Biochemist: The target is a SLAP domain-containing protein from Bacilli: MTQTLQFEAAWDKTIANKDREKIKQEFIRVKENLSKEEKIQFTTLGHAINHKGELLVTVLVHNTSNSDFTFHHDTIQYHANGELIAGHIFTIPRLVIEKETSIPWTFIFPKQQILKKEIPSNGVILINKTSISGGFPSSTTDR

The starting binder is an antibody Fv: VH: QVQLVQSGAEVKKPGSSVKVSCKASGGTFDIEAVSWVRQAPGQGLEWMGSIVPKYGDTNYAQKFQGRVTITADESTSTAYMELSSLRSEDTAVYYCARLLPFALDHWGQGTLVTVSS VL: DIQMTQSPSSVSASVGDRVTITCRASQGVRSFLNWYQQKPGKAPKLLIYAAKNLQSGVPSRFSGSGSGTDFTLTISSLQPEDFATYYCQQYYYSITFGQGTKVEIK

Modelled complex:
Amino acid sequence: MTQTLQFEAAWDKTIANKDREKIKQEFIRVKENLSKEEKIQFTTLGHAINHKGELLVTVLVHNTSNSDFTFHHDTIQYHANGELIAGHIFTIPRLVIEKETSIPWTFIFPKQQILKKEIPSNGVILINKTSISGGFPSSTTDR
Amino acid sequence: QVQLVQSGAEVKKPGSSVKVSCKASGGTFDIEAVSWVRQAPGQGLEWMGSIVPKYGDTNYAQKFQGRVTITADESTSTAYMELSSLRSEDTAVYYCARLLPFALDHWGQGTLVTVSS
Amino acid sequence: DIQMTQSPSSVSASVGDRVTITCRASQGVRSFLNWYQQKPGKAPKLLIYAAKNLQSGVPSRFSGSGSGTDFTLTISSLQPEDFATYYCQQYYYSITFGQGTKVEIK
Repeated sequence: MTQTLQFEAAWDKTIANKDREKIKQEFIRVKENLSKEEKIQFTTLGHAINHKGELLVTVLVHNTSNSDFTFHHDTIQYHANGELIAGHIFTIPRLVIEKETSIPWTFIFPKQQILKKEIPSNGVILINKTSISGGFPSSTTDR
Repeated sequence: QVQLVQSGAEVKKPGSSVKVSCKASGGTFDIEAVSWVRQAPGQGLEWMGSIVPKYGDTNYAQKFQGRVTITADESTSTAYMELSSLRSEDTAVYYCARLLPFALDHWGQGTLVTVSS
Repeated sequence: DIQMTQSPSSVSASVGDRVTITCRASQGVRSFLNWYQQKPGKAPKLLIYAAKNLQSGVPSRFSGSGSGTDFTLTISSLQPEDFATYYCQQYYYSITFGQGTKVEIK
């Protein structure tokens, strides 16, 4: 397993040392148990509501594949206790997650796309598989 | 509160193109995806593709890749679907619908496109 | 692509009957499955999203269940306005619809 931890440039400049250390510890804890079947996986680090009523969900994003990943028309959902809490379609061109790399990121769900009033802290992020490399190429390799 | 209003019915000849419009109101057009779904007479629903207007990124069903072009104009809150190289089997009602990340929750009234020689 | 197969293709039922419609995905789609109602000449209407959640304004006689590959829409006591065609739709691998189930008056 050659999974490495990286920080996006703006995160790297602004994150407090104690938060950086917590993220490193969480990465070490989970890296050996990441699925080989799922190319993109998430570890929830926390959530918050901002002053605009938006839901911020902070995760480690794990790219366990052999190719770079960028979010492009990808549906991201926050689920807790068997319920869908929030969802949004993300395109994040500035975030390129290199092959075999984990990176922390915060997904911001617009207030209008939060479906539940109560937001449990034990939630998970799921990604639909409409496309890993974008929606327009139809792959002949069905994996 | 959210409304999607589509352009009127069209009659087209084989080999031509059709462009259907979908004007949205009452929502946040730029961040809410718009999907296009068609239904041939007596048949089921068939998803064609979607766009997120703010980014202009599209996702097309494989069957329509190369023939369909979906665009959006944020200034008029209008999405467009253009289907080229029309054939008689493209005769259908074409719907636009708002795609929230979990569902198509609001639908336009539909646009009948008839392809006949 | 994921094939969505609905059963039955049609059902004849009386007002007050319990109606059950099933939807089977060719691959697991977790809970990323919706149900729509469509009446003749009208656009589809969302009934249930994410397998079991009722859309706002949908009567409680409608319910959804299932996960993975097998899903069920249930109408606990059929009403006159429920005679329509029902479609399931997955959104885990692109978007595909089931072929539809027509609920008709017996």

How does it sit on the target?

Structural biologist: All the structures and outcomes here are computed predictions, untested by experiment. H: and L: mark the heavy and light chains, each numbered sequentially, and unprefixed residues are the target's.

The Fv lies across several strands and adjoining loops. In CDR-H3, H:Pro101 rests on Gly87, His88 and Ile89 while its backbone hydrogen-bonds to Gln77, and H:Phe102 meets Leu84 and Leu115. CDR-H2 gathers around His73. L:Phe32, L:Tyr91 and L:Tyr92 cover the region around Gln77, Asn128 and Lys129, and L:Arg30 forms a salt bridge with Glu38. Each variant is compared with its parent, the best design so far.

Biochemist: Is a variant with H:Ser50→Ile, H:Asp57→Tyr and L:Tyr92→Arg worth synthesizing for tighter binding?

Structural biologist: No, it is predicted to bind far worse. In the parent, H:Ser50 and H:Asp57 both hydrogen-bond to His73, and L:Tyr92 lies against Lys129. Bulkier side chains may crowd the histidine, and arginine may repel the lysine, but the variant has no reliable pose to check.

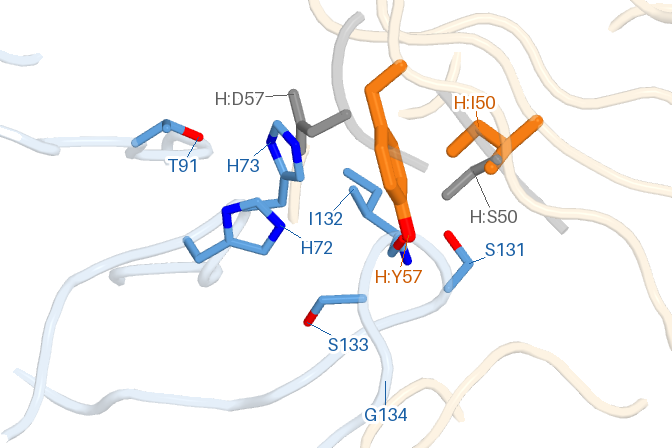
H:Asp57→Tyr and H:Ser50→Ile near His73 and Thr91, with old side chains gray, new ones orange and target residues blue. These views use one predicted model apiece and draw its polar contacts as dashes; the description keeps to bonds found in a majority of the models.

Biochemist: Do H:Thr58→Gln, H:Pro101→Ile and H:Phe102→Tyr leave binding intact?

Structural biologist: No, predicted binding is severely impaired, and the placement becomes uncertain. H:Thr58 only grazes His72, so I suspect CDR-H3. Branched isoleucine may fit poorly against the strand at Gly87, and tyrosine brings a hydroxyl toward the leucines that phenylalanine covers.

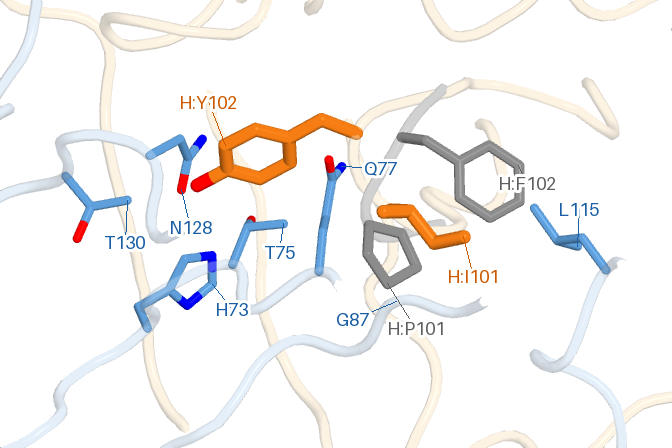
H:Pro101→Ile and H:Phe102→Tyr, with Gln77, Gly87 and Leu115.

Biochemist: Do H:Phe102→Gly, L:Phe32→Trp and L:Tyr93→Asn weaken or strengthen the grip?

Structural biologist: They weaken the modelled grip greatly, leaving no dependable pose. Glycine removes the ring covering Leu84 and Leu115, and asparagine removes one against Lys129. Tryptophan may also be too large for the space by Gln77, Leu126 and Asn128.

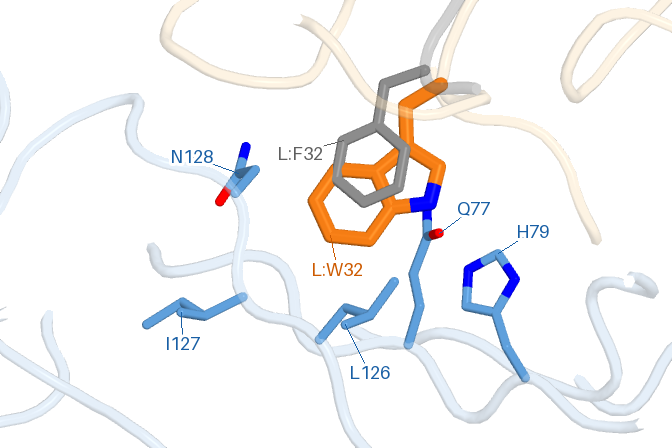
L:Phe32→Trp laid onto the parent's pose, with Gln77, Leu126 and Asn128.

Biochemist: How do H:Phe102→Met and L:Tyr92→Thr alter recognition of the target?

Structural biologist: Predicted recognition worsens sharply. The parent's rings lie on the leucine pair and on Asn128 and Lys129, respectively. Flexible methionine and short threonine probably cannot reproduce those broad surfaces, though their own contacts are unresolved.

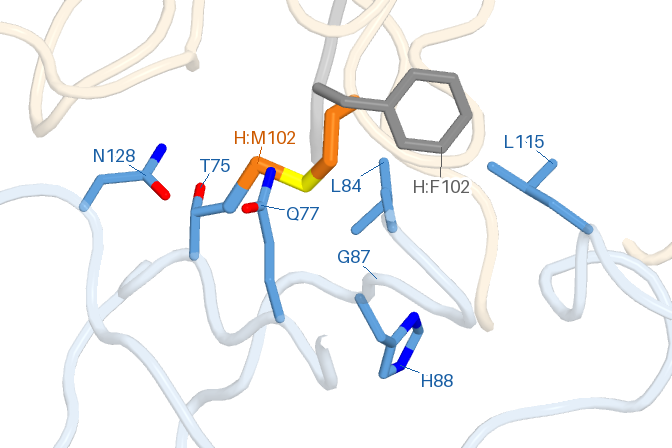
H:Phe102→Met, with Leu84, Gly87 and Leu115.

Biochemist: Is the variant with H:Asp57→Thr and L:Tyr93→Ser a stronger binder than the parent?

Structural biologist: No, it is predicted to be weaker, and it cannot be placed with confidence. Threonine may miss the aspartate's hydrogen bonds to His73 and Thr91, while serine offers Lys129 much less surface than tyrosine does.

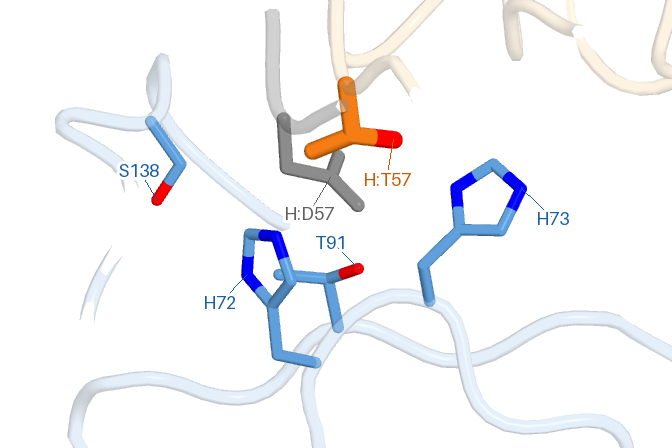
H:Asp57→Thr, with His72, His73 and Thr91.

Biochemist: Would L:Tyr49→Asp, L:Tyr92→Trp and L:Tyr93→His be worth making for tighter binding?

Structural biologist: No, expect far worse binding. L:Tyr49 touches Leu84 and Leu115, where a carboxylate would probably be costly to bury. The other swaps reshape both rings beside Lys129. Without a trustworthy pose, these remain possible causes only.

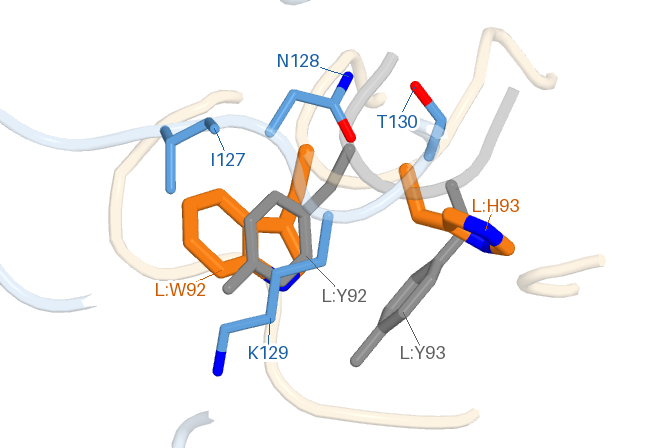
L:Tyr92→Trp and L:Tyr93→His, with Asn128, Lys129 and Thr130.

Biochemist: Does binding survive H:Pro101→Gly, L:Phe32→Tyr and L:Tyr92→Lys?

Structural biologist: No, computed binding suffers badly, and no clear pose emerges. Glycine may loosen the loop where proline meets Gly87 and His88. Tyrosine adds a hydroxyl to the ring beside Leu126, and lysine puts a like charge near Lys129.

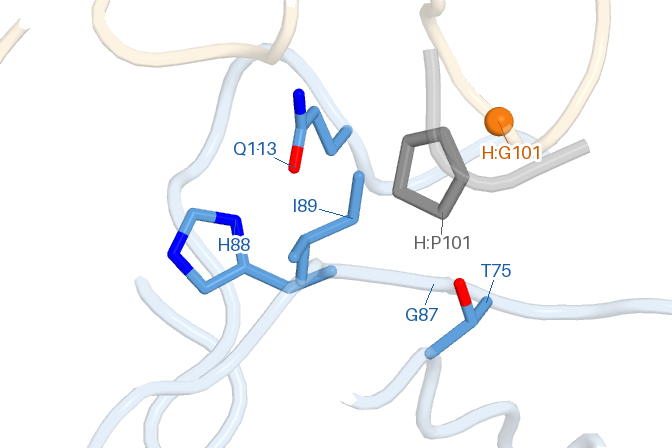
H:Pro101→Gly laid onto the parent's pose, with Gly87, His88 and Ile89.

Biochemist: Do H:Thr58→Ala, H:Leu100→Thr and L:Ser94→Gly loosen or tighten the grip?

Structural biologist: They tighten the predicted grip, and this variant becomes the parent. Faint contacts move from His72 to His73 at H:58 and from Gln113 to Ile89 at H:100. L:Gly94 brushes Lys129, Thr130 and Ile132, where serine has no consistent contact.

Elsewhere, H:Phe102 gains Ala86, while H:Asp57 loses its side-chain hold on His73 and L:Tyr49 loses Leu115. Smaller side chains may let the loops settle better, but the contacts do not clearly explain the gain or single out a swap.

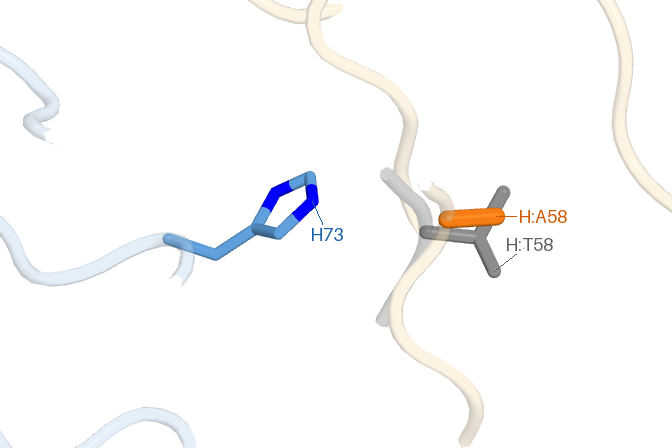
H:Thr58→Ala, with His73.

Biochemist: What do H:Ile31→Thr, H:Phe102→Glu and L:Tyr49→Leu do to recognition?

Structural biologist: It is predicted to become far worse, with no credible pose. In the parent, H:Phe102 covers Leu84, Ala86, Gly87 and Leu115, a nonpolar patch that probably suits glutamate poorly. The other swaps may also thin the packing of H:31 on Pro110 and Gln112, and of L:49 on Leu84.

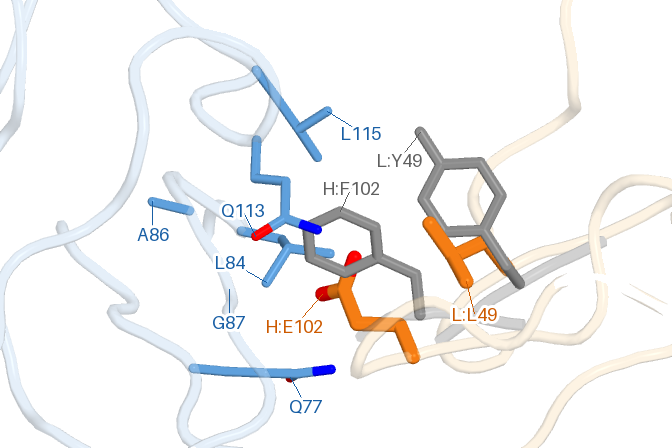
H:Phe102→Glu and L:Tyr49→Leu laid onto the parent's pose, with Leu84, Ala86 and Leu115.

Biochemist: Does the variant with H:Ser50→Met, H:Asp57→Phe and H:Phe102→Arg bind more strongly than the parent?

Structural biologist: No, it is computed to be much weaker, and its position is uncertain. Arginine brings a positive charge to that same nonpolar patch. Methionine and phenylalanine replace small polar residues beside His73 and may overfill the space.

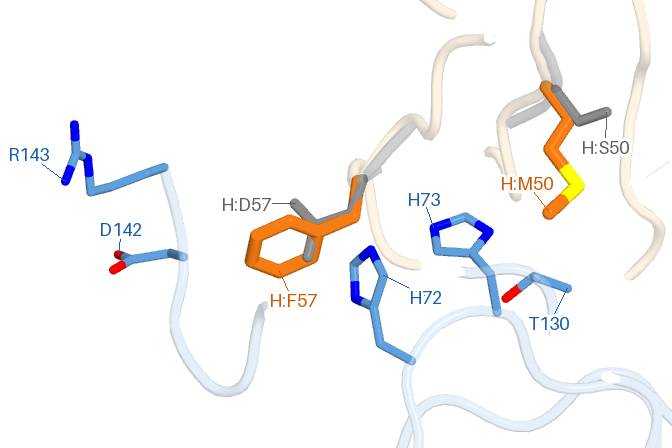
H:Asp57→Phe and H:Ser50→Met laid onto the parent's pose, with His72 and His73.

Biochemist: If I want tighter binding, should I synthesize L:Tyr92→Asp with L:Tyr93→Met?

Structural biologist: No, it is expected to bind worse. L:Asp92 keeps the backbone hydrogen bond with Lys129 and adds another to that backbone, but gives up the packing on Asn128. L:Met93 only skims Lys129 and Thr130, whereas tyrosine lies against Lys129, Ser131 and Ile132. The Glu38 salt bridge and L:Lys52's hydrogen bond to Gly82 also disappear. The new contacts apparently cannot repay those losses.

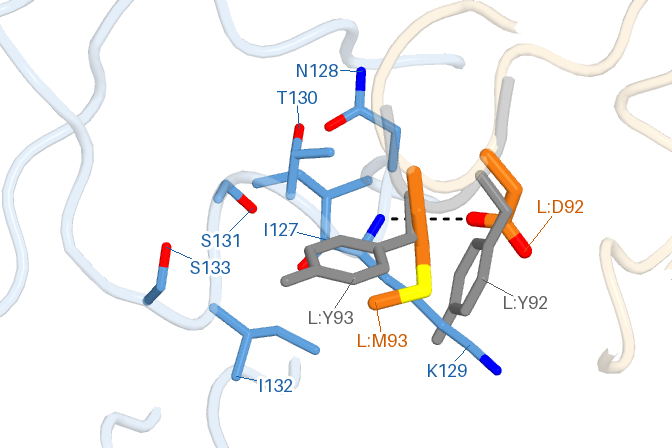
L:Tyr92→Asp and L:Tyr93→Met, with Asn128, Lys129, Ser131 and Ile132.

Biochemist: Do H:Ala33→Leu and H:Pro101→Ala leave binding intact?

Structural biologist: Yes, predicted binding is essentially untouched, and the parent stays. Leucine turns a glancing contact with Ile89 into real packing. Alanine keeps proline's backbone bond to Gln77 and its seat on Gly87 and His88, but loses Gln113. The pose shifts, bringing H:Tyr55 onto His73 and L:Tyr49 onto Leu115 while H:Asp57 leaves His72, so gains and losses may cancel.

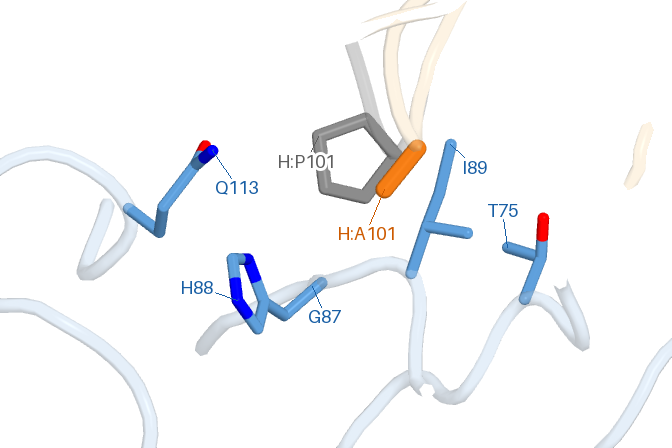
H:Pro101→Ala, with Gly87, His88 and Gln113.

Biochemist: Is the grip weaker or stronger with H:Val52→Gly and H:Phe102→Val?

Structural biologist: Far weaker in the prediction, with no settled pose. Glycine removes the side chain resting on His73. Valine at H:102 is hydrophobic but probably too short to span Leu84, Ala86, Gly87 and Leu115 as the ring does.

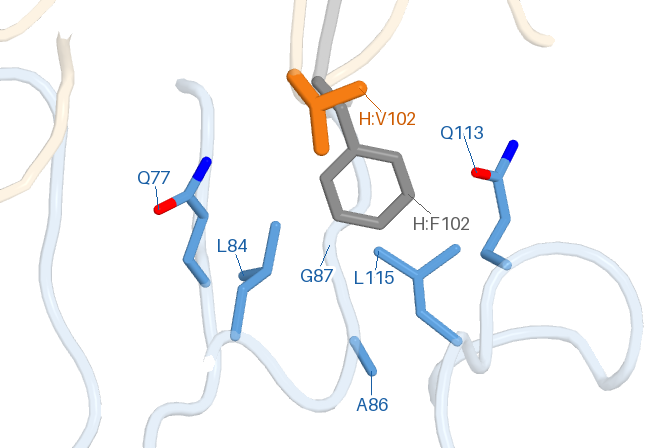
H:Phe102→Val, with Leu84, Ala86, Gly87 and Leu115.

Biochemist: How do H:Glu32→Asn and H:Pro101→Ala change recognition?

Structural biologist: Predicted recognition improves, and this variant becomes the parent. Asparagine, like glutamate, only grazes Gln113. Alanine again keeps Gln77, Gly87 and His88 while giving up Gln113, so the contacts do not explain the gain. Since the same alanine swap is neutral alongside H:Ala33→Leu, removing the charge at H:32 may help, but neither swap appears alone.

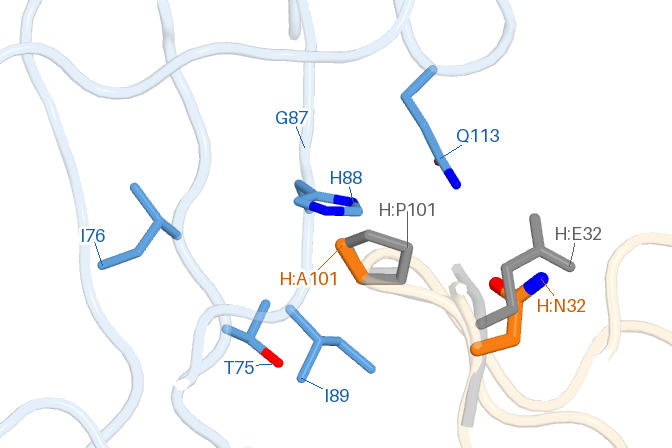
H:Pro101→Ala and H:Glu32→Asn, with Gly87, His88, Ile89 and Gln113.

Biochemist: Is the variant with H:Asp30→Ser, L:Ser31→Ile and L:Tyr91→Asp stronger than this parent?

Structural biologist: No, it is modelled as weaker. H:30 makes no lasting contact either way, and L:Ile31 packs against His79, which serine only brushes. L:Asp91 keeps the backbone bond to Asn128 but loses tyrosine's hydrogen bond to Gln77, probably for lack of reach. That looks like the main cost.

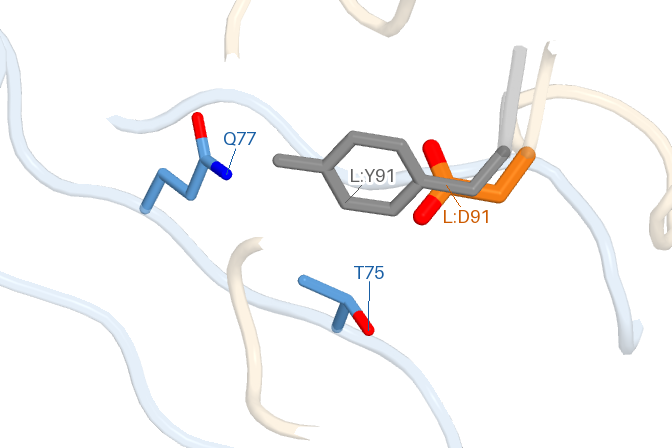
L:Tyr91→Asp, with Thr75 and Gln77.

Biochemist: Is H:Asn59→Leu with L:Phe32→Val worth making for a tighter binder?

Structural biologist: No, predicted binding is worse. Leucine trades a hydrogen bond to His73 for packing on His73 and Gly135. Valine scarcely reaches Gln77, whereas phenylalanine spans Thr75, Gln77 and Leu126 through Asn128. L:Tyr91 gains a bond to Thr75, but light-chain contacts with Glu38, Gly82 and Leu84 vanish, suggesting that the ring helps seat that chain.

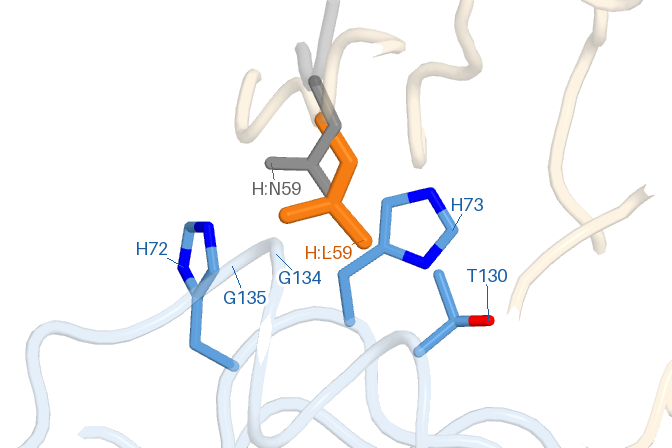
H:Asn59→Leu, with His73 and Gly135.

Biochemist: Is binding preserved with H:Ala33→Leu, L:Ser31→Ile and L:Tyr91→Asp?

Structural biologist: No, computed binding is impaired. Leucine firms up a light contact with Ile89, and isoleucine does likewise with His79 and Leu126. L:Asp91 bonds through its backbone to Asn128 and now Thr130, but the Gln77 bond is again missing. Extra packing seemingly cannot make up for that tyrosine.

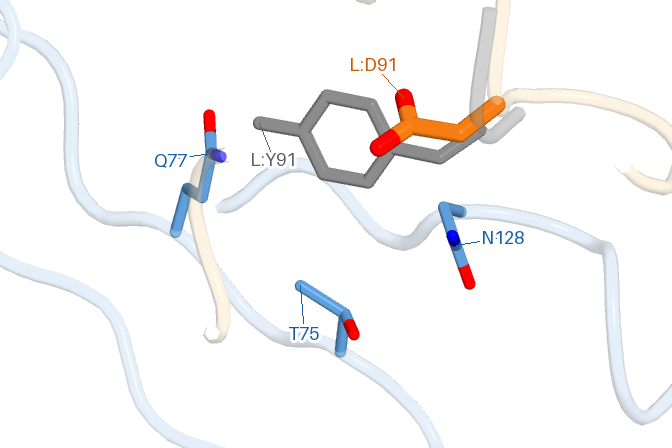
L:Tyr91→Asp, with Thr75, Gln77 and Asn128.

Biochemist: Which design is best overall?

Structural biologist: The one carrying H:Glu32→Asn, H:Thr58→Ala, H:Leu100→Thr, H:Pro101→Ala and L:Ser94→Gly: VH: QVQLVQSGAEVKKPGSSVKVSCKASGGTFDINAVSWVRQAPGQGLEWMGSIVPKYGDANYAQKFQGRVTITADESTSTAYMELSSLRSEDTAVYYCARLTAFALDHWGQGTLVTVSS VL: DIQMTQSPSSVSASVGDRVTITCRASQGVRSFLNWYQQKPGKAPKLLIYAAKNLQSGVPSRFSGSGSGTDFTLTISSLQPEDFATYYCQQYYYGITFGQGTKVEIK

It is predicted to bind far better than the starting design, with moderate confidence in the modelled interface.

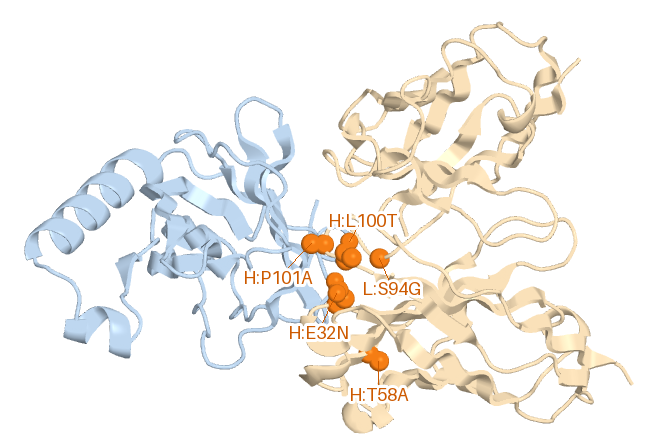
The final complex, with the target pale blue, the binder pale orange and side chains that differ from the start as orange spheres.

Biochemist: What does this target want from a binder?

Structural biologist: The predictions favor an aromatic core: H:Phe102 on the patch between Leu84 and Leu115, L:Phe32 across Gln77 and Leu126, L:Tyr91 hydrogen-bonding to Gln77, and L:Tyr92 and L:Tyr93 against Lys129. Around it, they favor keeping compact polar residues at H:50, H:57 and H:59 near His72 and His73, along with L:Tyr49 on Leu84 and L:Arg30 paired with Glu38. At H:101, either alanine or proline supports the backbone bond to Gln77.

The predicted gains come with smaller side chains, mostly at positions on the fringe of the interface. The predictions argue against charge on the leucine patch, bulk at H:50 and H:57, and replacing the core rings, even with other aromatics. Because the swaps always come in groups, each preference at a single position remains an inference.